A phenylalanine on one of the target's helices is the most distinctive residue of this largely helical site, where leucines and alanines lie among polar and charged side chains. The target was a metalloregulator of the ArsR/SmtB transcription factor family from Actinomycetota, and the binder was a 76-residue minibinder.

Target sequence: MPKDLNCCSPLSDQRLSKPNTEQLAVGFAALSDPIRLKVFNIIASSPTEEVCACNLVKPVGRSQPTVSHHLKVLREAGLITSTKRGTWVWYRINTDRLSELRDVLR

Starting binder sequence: MSKKDLKKIKKYLKKTAKTAYNYFKELKKKGLSSLISSLMKEFLETLIEELERFFRESGDDDFDLDEFRAIFNYFQ

Modelled complex:
């Protein structure tokens, strides 16, 4: 988990002024897989924009380990966030990250 | 942003666009247009805009941007 990247460091530091390029590539790559795109869209289409991990396997149509792998890739790319509630993990879209991908070259 | 970084981003933009095109084309064939969220529509619009910017100058013709926009508009 890249939580130790000090995300609060703005672009004022020249050595770190363009962390976006590698992270942008990871973001787009995370959505370049057909199953992963399906997983992402299912989460984004939820009426509450949250989906329990338990409810993703059947609509995706893949094994639980496969779905878990795709969720991990999406989470590591920052495209979804997760909250553990007891034994269940809930996922939601990280809309700030989507905006970042949209705005990267403006 | 370096030329190597831009080339890497263009590579994944192209791959993501192709993946999204095929996925939404299948949804269109199945009449499942209601399964595309507003967030996904925004992302696709952004993707198409970036592809136009990056590939117009290169003359890359393995993308039919008009067809991508037509598929996207079908789901509006």
């Amino acid at each position: 988990m890249p939580k130790d990247l000090n995300c609060c460091s703005p672009l004022s530091d020249q050595r770190l002024s363009k962390p976006n390029t590698e992270q942008l590539a990871v973001g787009f790559a995370a959505l370049s897989d057909p199953i992963r795109l399906k997983v992402f869209n299912i989460i984004a289409s939820s009426p509450t924009e949250e989906v329990c991990a338990c409810n993703l396997v059947k609509p995706v149509g893949r094994s639980q380990p496969t779905v878990s792998h795709h969720l991990k890739v999406l989470r590591e790319a920052g495209l979804i966030t997760s909250t553990k509630r007891g034994t269940w993990v809930w996922y939601r879209i990280n809309t700030d990250r989507l905006s970042e991908l949209r705005d990267v070259l403006r | 942003m370096s030329k190597k970084d831009l080339k890497k981003i263009k590579k994944y933009l192209k791959k993501t666009a192709k993946t999204a095109y095929n996925y939404f084309k299948e949804l269109k064939k199945k009449g499942l247009s209601s399964l595309i969220s507003s967030l996904m529509k925004e992302f696709l619009e952004t993707l198409i805009e970036e592809l136009e910017r990056f590939f117009r100058e290169s003359g890359d013709d393995d993308f039919d941007l008009d067809e991508f926009r037509a598929i996207f508009n079908y789901f509006q």

All structures and binding outcomes described here were computed, and none was measured. Each round edited the baseline, meaning the best design so far, and edits were carried forward only when they improved on it.

## Round 1: I36V+R53Y

Binder I36, in the loop between helices 1 and 2, grazed target N41 and S45, while R53 on helix 2 hydrogen-bonded to the backbone of target L105. With I36V+R53Y, predicted binding went down. The variant could not be placed reliably on the target. Losing the arginine's hydrogen bond may have contributed, but the effects of the two edits could not be separated.

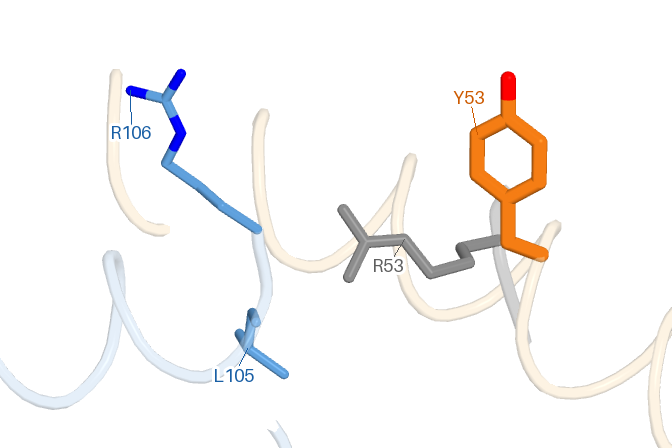
R53Y is shown with target L105 and R106, with the old side chain in gray, the new one in orange and target residues in blue. Throughout, dashed lines are the polar contacts of just the one model drawn; the text follows the consensus of the predictions, so the two can differ.

## Round 2: K15R+L39P

Binder K15 on helix 1 rested against target S32, and L39 on helix 2 against target I93 and L98. In predicted binding, K15R+L39P roughly matched the baseline. R15 kept the S32 contact, whereas P39 only brushed L98. Proline is often tolerated near the start of a helix, which may explain why it cost so little here.

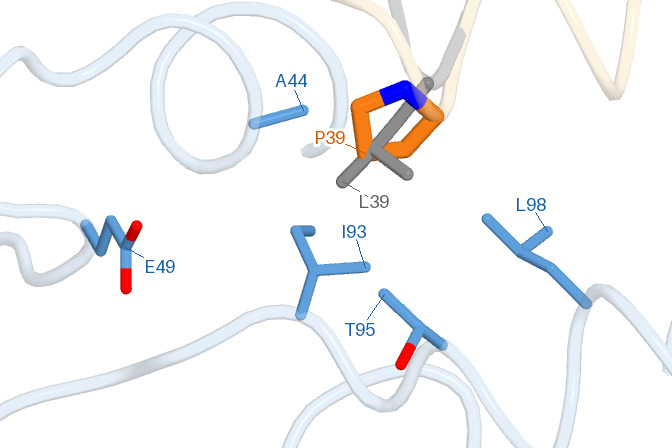
L39P is shown with target A44, E49, I93, T95 and L98.

## Round 3: L13R+S37Y

Binder L13 on helix 1 lay against target F28, and loop residue S37 against target A44 and S45. Checked in silico, L13R+S37Y looked like a large downgrade. No dependable bound arrangement emerged. Either edit could have been responsible, since one put a charge into a hydrophobic contact and the other put a bulky ring where a small side chain had fitted.

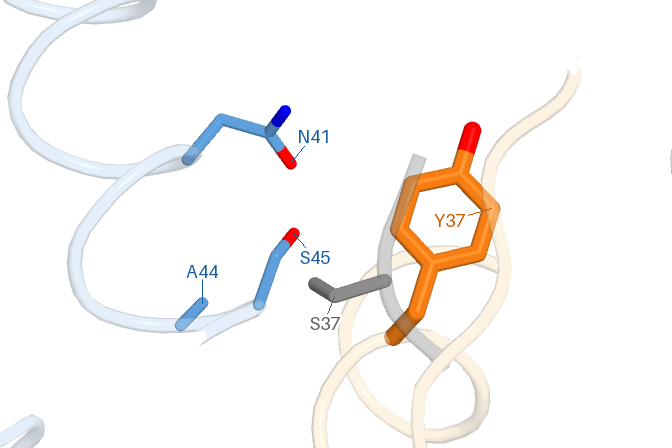
S37Y is shown with target N41, A44 and S45.

## Round 4: S37A

This edit removed only the hydroxyl of binder S37, the loop residue beside target A44 and S45. Set against the baseline, the S37A variant had far inferior predicted binding. Its position on the target was uncertain. Alanine adds no bulk, so the result suggested a need for the hydroxyl itself, perhaps to hydrogen-bond to nearby target N41 or to cap the start of binder helix 2.

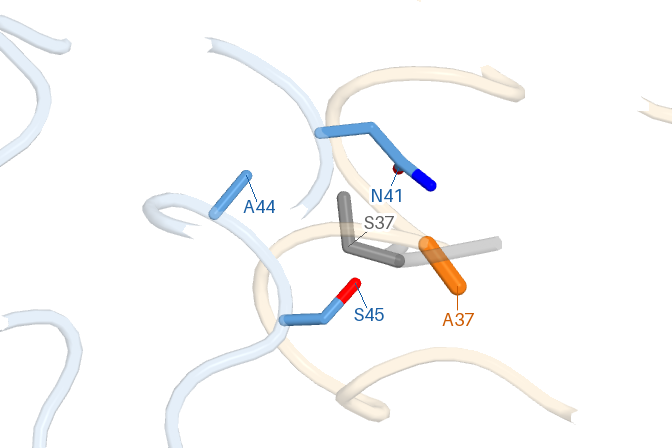
S37A is shown with target N41, A44 and S45, with the variant laid onto the earlier design's pose.

## Round 5: L35V

Binder L35, also in the loop, hydrogen-bonded through its backbone to target N41 and S45. Relative to the baseline, L35V made the modelled interaction neither appreciably stronger nor weaker. V35 retained the backbone bond to S45 but not the one to N41. A contact made through the main chain probably depended little on which side chain was present.

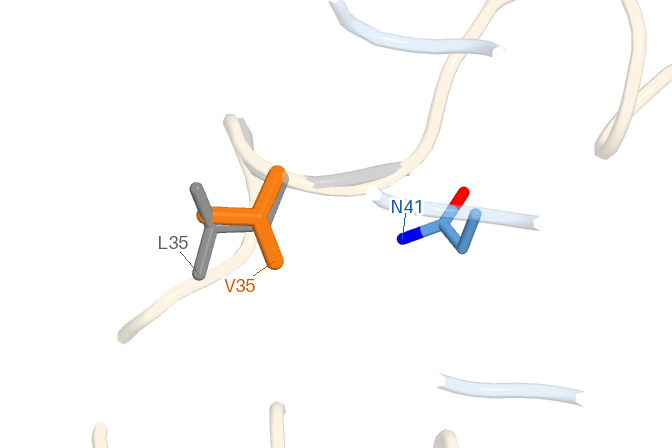
L35V is shown with target N41.

## Round 6: L39E+F54V

On binder helix 2, L39 touched target I93 and L98, and F54 touched target L105. For the L39E+F54V variant, the interface was predicted to bind about as before. E39 and V54 only skimmed L98 and L105, respectively. Binder F43 and E50 gained contacts with target R102 and R106, respectively, while binder M40 lost its contact with target N41. The replaced side chains may have contributed little, or the new contacts may have compensated for them.

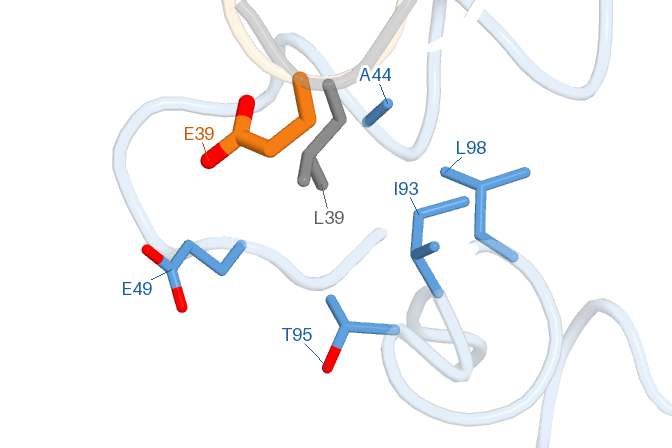
L39E is shown with target A44, E49, I93, T95 and L98.

## Round 7: K8I+T19A

On binder helix 1, K8 formed a salt bridge with target E22 and touched A25. Binder T19 hydrogen-bonded to the backbone of target S32 and lay against S32, D33 and P34. With K8I+T19A, predicted binding went up, and the variant became the baseline.

I8 now met target T21, and A19 still covered S32, D33 and P34. Elsewhere, binder F43 reached target R102, and binder K30 came near the like charge of target K38. The lost salt bridge and hydrogen bond were apparently dispensable in this combination. Alanine favors helices more than threonine does and may have fitted the surface better, although neither edit was tested alone.

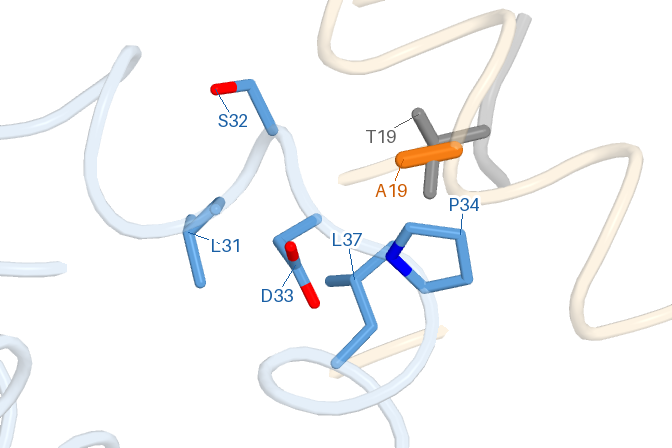
T19A is shown with target L31, S32, D33, P34 and L37.

## Round 8: K30R+M40K

Binder K30 on helix 1 sat near target K38, and M40 on helix 2 nestled against target L37, F40 and N41. In predicted binding, K30R+M40K fell far short of the baseline. No trustworthy model of the complex resulted. K30R preserved the existing charge, so the likelier cause, though not an isolated one, was the lysine introduced against a largely hydrophobic patch.

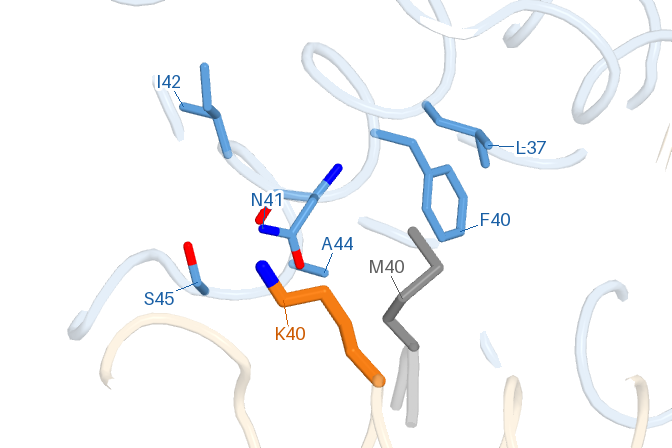
M40K is shown with target L37, F40, N41, I42, A44 and S45, with the variant laid onto the earlier design's pose.

## Round 9: T16W+F43V

Binder T16 on helix 1 hydrogen-bonded to the backbone of target F28 and touched L31. Binder F43 on helix 2 spanned target F28, L31, L98, L101 and R102. Assessed computationally, T16W+F43V looked like a large step down in binding.

W16 lay against F28 and L31 and made a backbone hydrogen bond to target S32, but V43 reached only L98. Among other changes, binder Y12 gained a backbone hydrogen bond to S32, while binder S37 lost a hydrogen bond to target N41 and binder M40 no longer touched that residue. Valine probably left a hydrophobic space unfilled, and the large tryptophan may also have disturbed the fit.

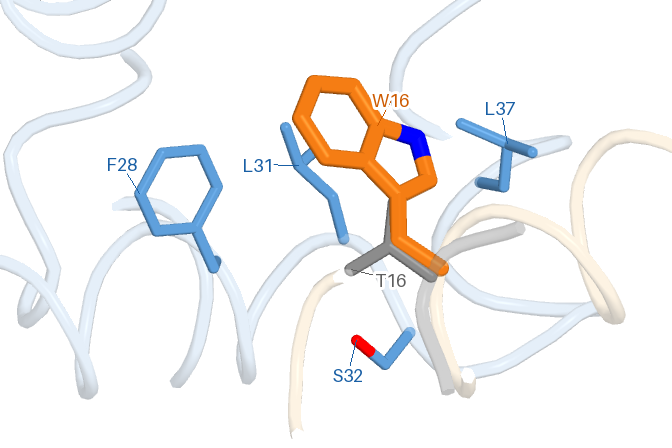
T16W is shown with target F28, L31, S32 and L37.

## Round 10: T16I

Binder T16, which touched target L31 and hydrogen-bonded to the F28 backbone, was next edited alone. Relative to the baseline, T16I made the predicted interaction stronger, and the edit was carried forward.

I16 settled against target F28, L31 and S32. Binder T46 gained a hydrogen bond to target R102, while binder I9 and E50 drew back from target L24 and L105, respectively. Isoleucine keeps threonine's branched shape but is wholly nonpolar and slightly larger. Fuller hydrophobic contact here was probably worth more than the hydrogen bond it replaced.

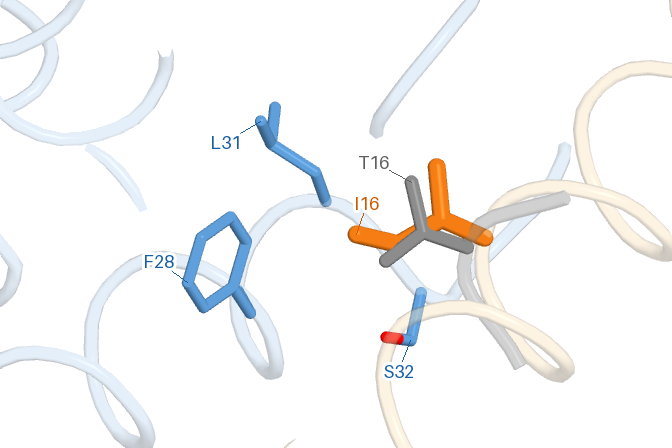
T16I is shown with target F28, L31 and S32.

## Round 11: T46A

Binder T46 on helix 2 hydrogen-bonded to target R102 and touched R102, L105 and R106. For the T46A variant, the modelled interface bound much as the baseline did. A46 retained only the L105 contact. The lost hydrogen bond may have been worth little because water competes for such bonds, or alanine's preference for helices may have offset it.

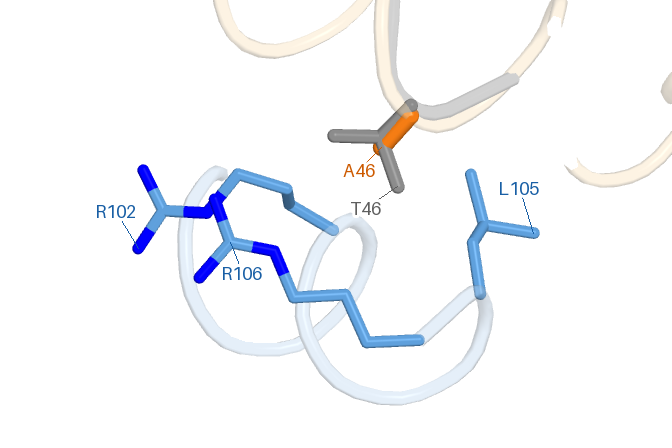
T46A is shown with target R102, L105 and R106.

## Round 12: L35I+L47P

In this baseline, the backbone of binder L35 hydrogen-bonded to target N41, and L47 on helix 2 made glancing contact with target L105. With L35I+L47P, predicted binding went down.

The binder shifted on the target, bringing I35 against target F40, I93 and L98 and leaving P47 without a stable contact. Binder I36 and L39 found new partners, but binder S37 lost its hydrogen bonds to N41 and its contact with target A44. Because valine had been tolerated at position 35, a proline distorting the middle of helix 2 was the more plausible cause.

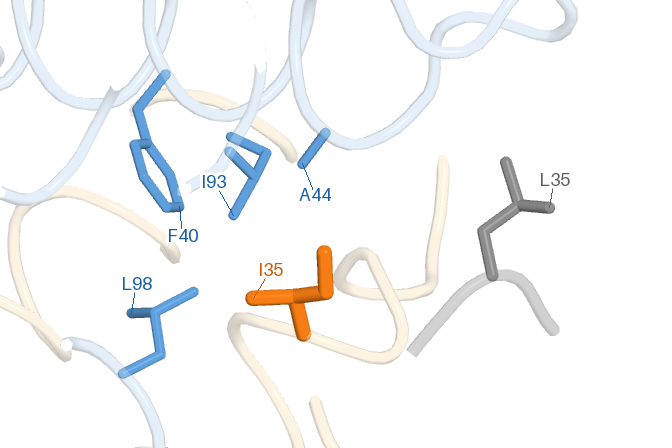
L35I is shown with target F40, A44, I93 and L98, with the old binder laid onto the new pose.

## Round 13: D66E

Binder D66 on helix 3 had no persistent contact with the target. Checked in silico, D66E looked neutral for binding. E66 made no lasting contact either, and a longer side chain with the same charge presumably changed little away from the interface.

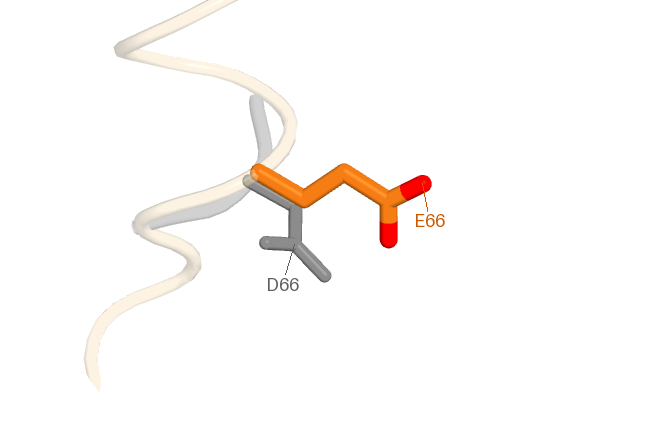
D66E is shown, with no target residue close enough to be drawn.

## Round 14: T46N

This edit replaced binder T46, which hydrogen-bonded to target R102 and also touched L105 and R106. When the T46N variant was set against the baseline, its predicted binding was essentially indistinguishable. N46 touched R102 and L105 without the hydrogen bond. Binder E42 gained contact with R102, and binder F43 and E50 with L105. Together with T46A, this suggested that the threonine hydroxyl was not essential.

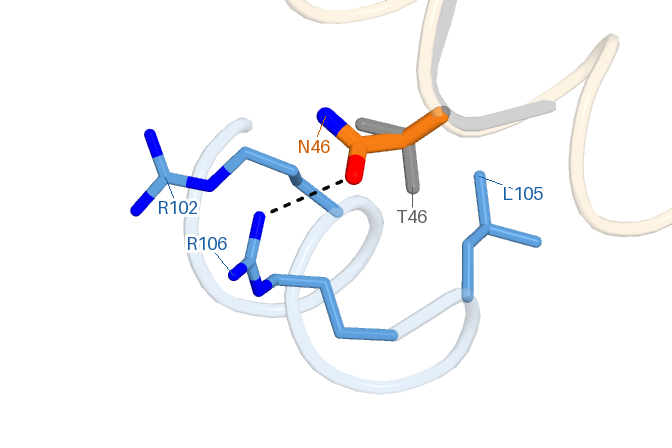
T46N is shown with target R102, L105 and R106.

## Round 15: L47V+E50R

Binder L47 and E50, both on helix 2, each touched target L105 only lightly. Relative to the baseline, L47V+E50R made the predicted interaction stronger, and both edits were kept.

V47 remained a marginal contact, whereas R50 lay along L105 and hydrogen-bonded to its backbone. Binder F43 lost contact with target L101. Unlike glutamate, arginine can donate hydrogen bonds to the exposed carbonyls at a helix's C-terminal end. That chemistry offered a likely explanation, although a contribution from L47V could not be excluded.

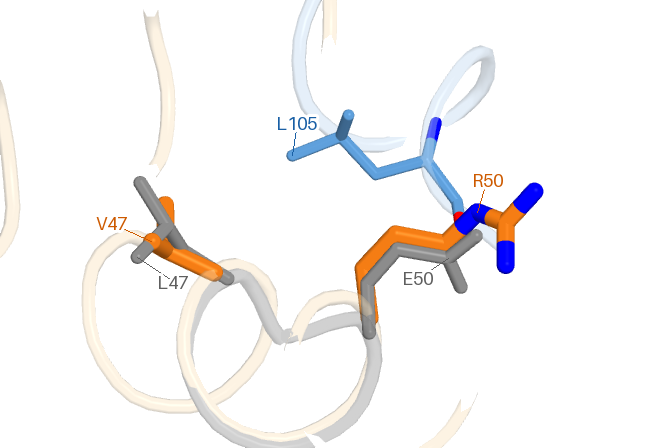
E50R and L47V are shown with target L105.

## Round 16: L35A+L39K

Binder L35 made a backbone hydrogen bond to target N41, and binder L39 rested on target I93, T95 and L98. For the L35A+L39K variant, the interface was predicted to bind about as well as before. A35 kept the backbone bond, while K39 touched I93 and T95 and formed a salt bridge with target E49. Position 39 was probably exposed enough to accept either charge, which would also limit the value of a salt bridge.

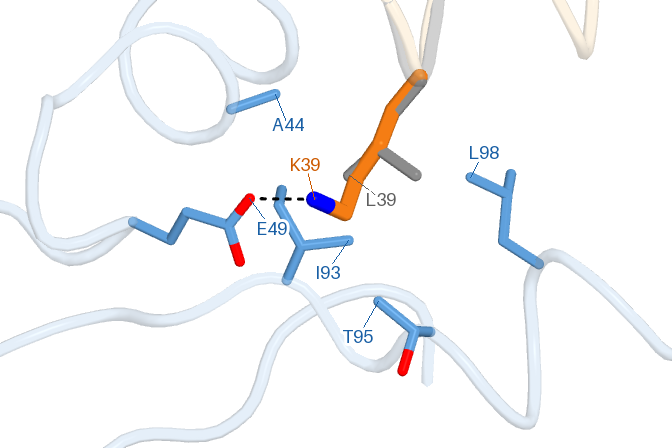
L39K is shown with target A44, E49, I93, T95 and L98.

## Round 17: L39F+F43R

Binder L39 contacted target I93, T95 and L98, and binder F43 contacted target F28, L31, L98 and R102. With L39F+F43R, predicted binding dropped sharply. The variant found no well-defined position on the target. Since position 39 had tolerated varied residues, the likelier cause was an arginine placed among hydrophobic side chains and beside the positive R102. The bulk of F39 may also have contributed.

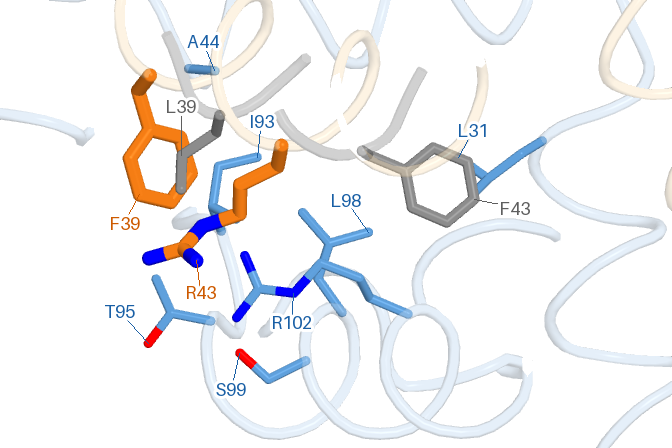
F43R and L39F are shown with target L31, A44, I93, T95, L98, S99 and R102.

## The final design and what the predictions favored

The best design was the baseline from round 15, carrying K8I+T16I+T19A+L47V+E50R. Its predicted binding was far better than that of the starting design, and its interface was modelled with confidence.

Final binder sequence: MSKKDLKIIKKYLKKIAKAAYNYFKELKKKGLSSLISSLMKEFLETVIERLERFFRESGDDDFDLDEFRAIFNYFQ

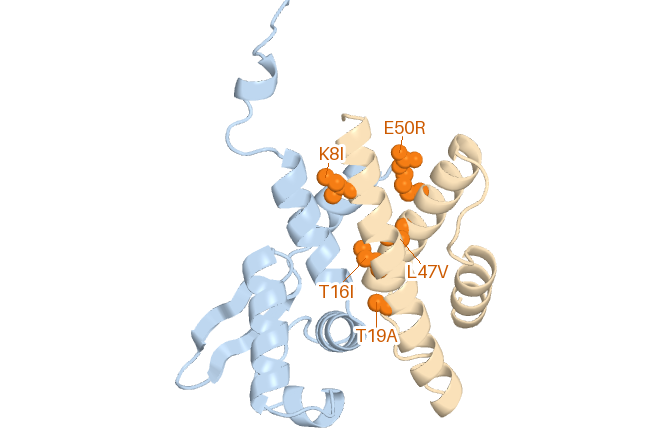
The whole final complex is shown with the target in pale blue, the binder in pale orange and the side chains that differ from the start as orange spheres.

The predictions favored hydrophobic side chains over target F28 and L31, supplied by binder L13, I16 and F43, and over target L37 and F40, supplied by binder M40. Of these positions, only 16 was edited alone, and there isoleucine was preferred to threonine. Binder Y12 and Y23 also lined the interface but were never varied.

The clearest polar preference was for serine at binder position 37, which hydrogen-bonded to target N41 in the final model. Within paired edits, the predictions also favored a small alanine at binder position 19 with isoleucine at 8, and an arginine at 50, reaching the backbone of target L105, with valine at 47. Binder positions 35, 39 and 46 each accepted several side chains without a predicted gain.

The predictions argued against removing the hydroxyl of binder S37 and, on the evidence of paired edits, against a positive charge at binder position 13, 40 or 43, a bulky residue at 16 combined with a small one at 43, and a proline in the middle of helix 2.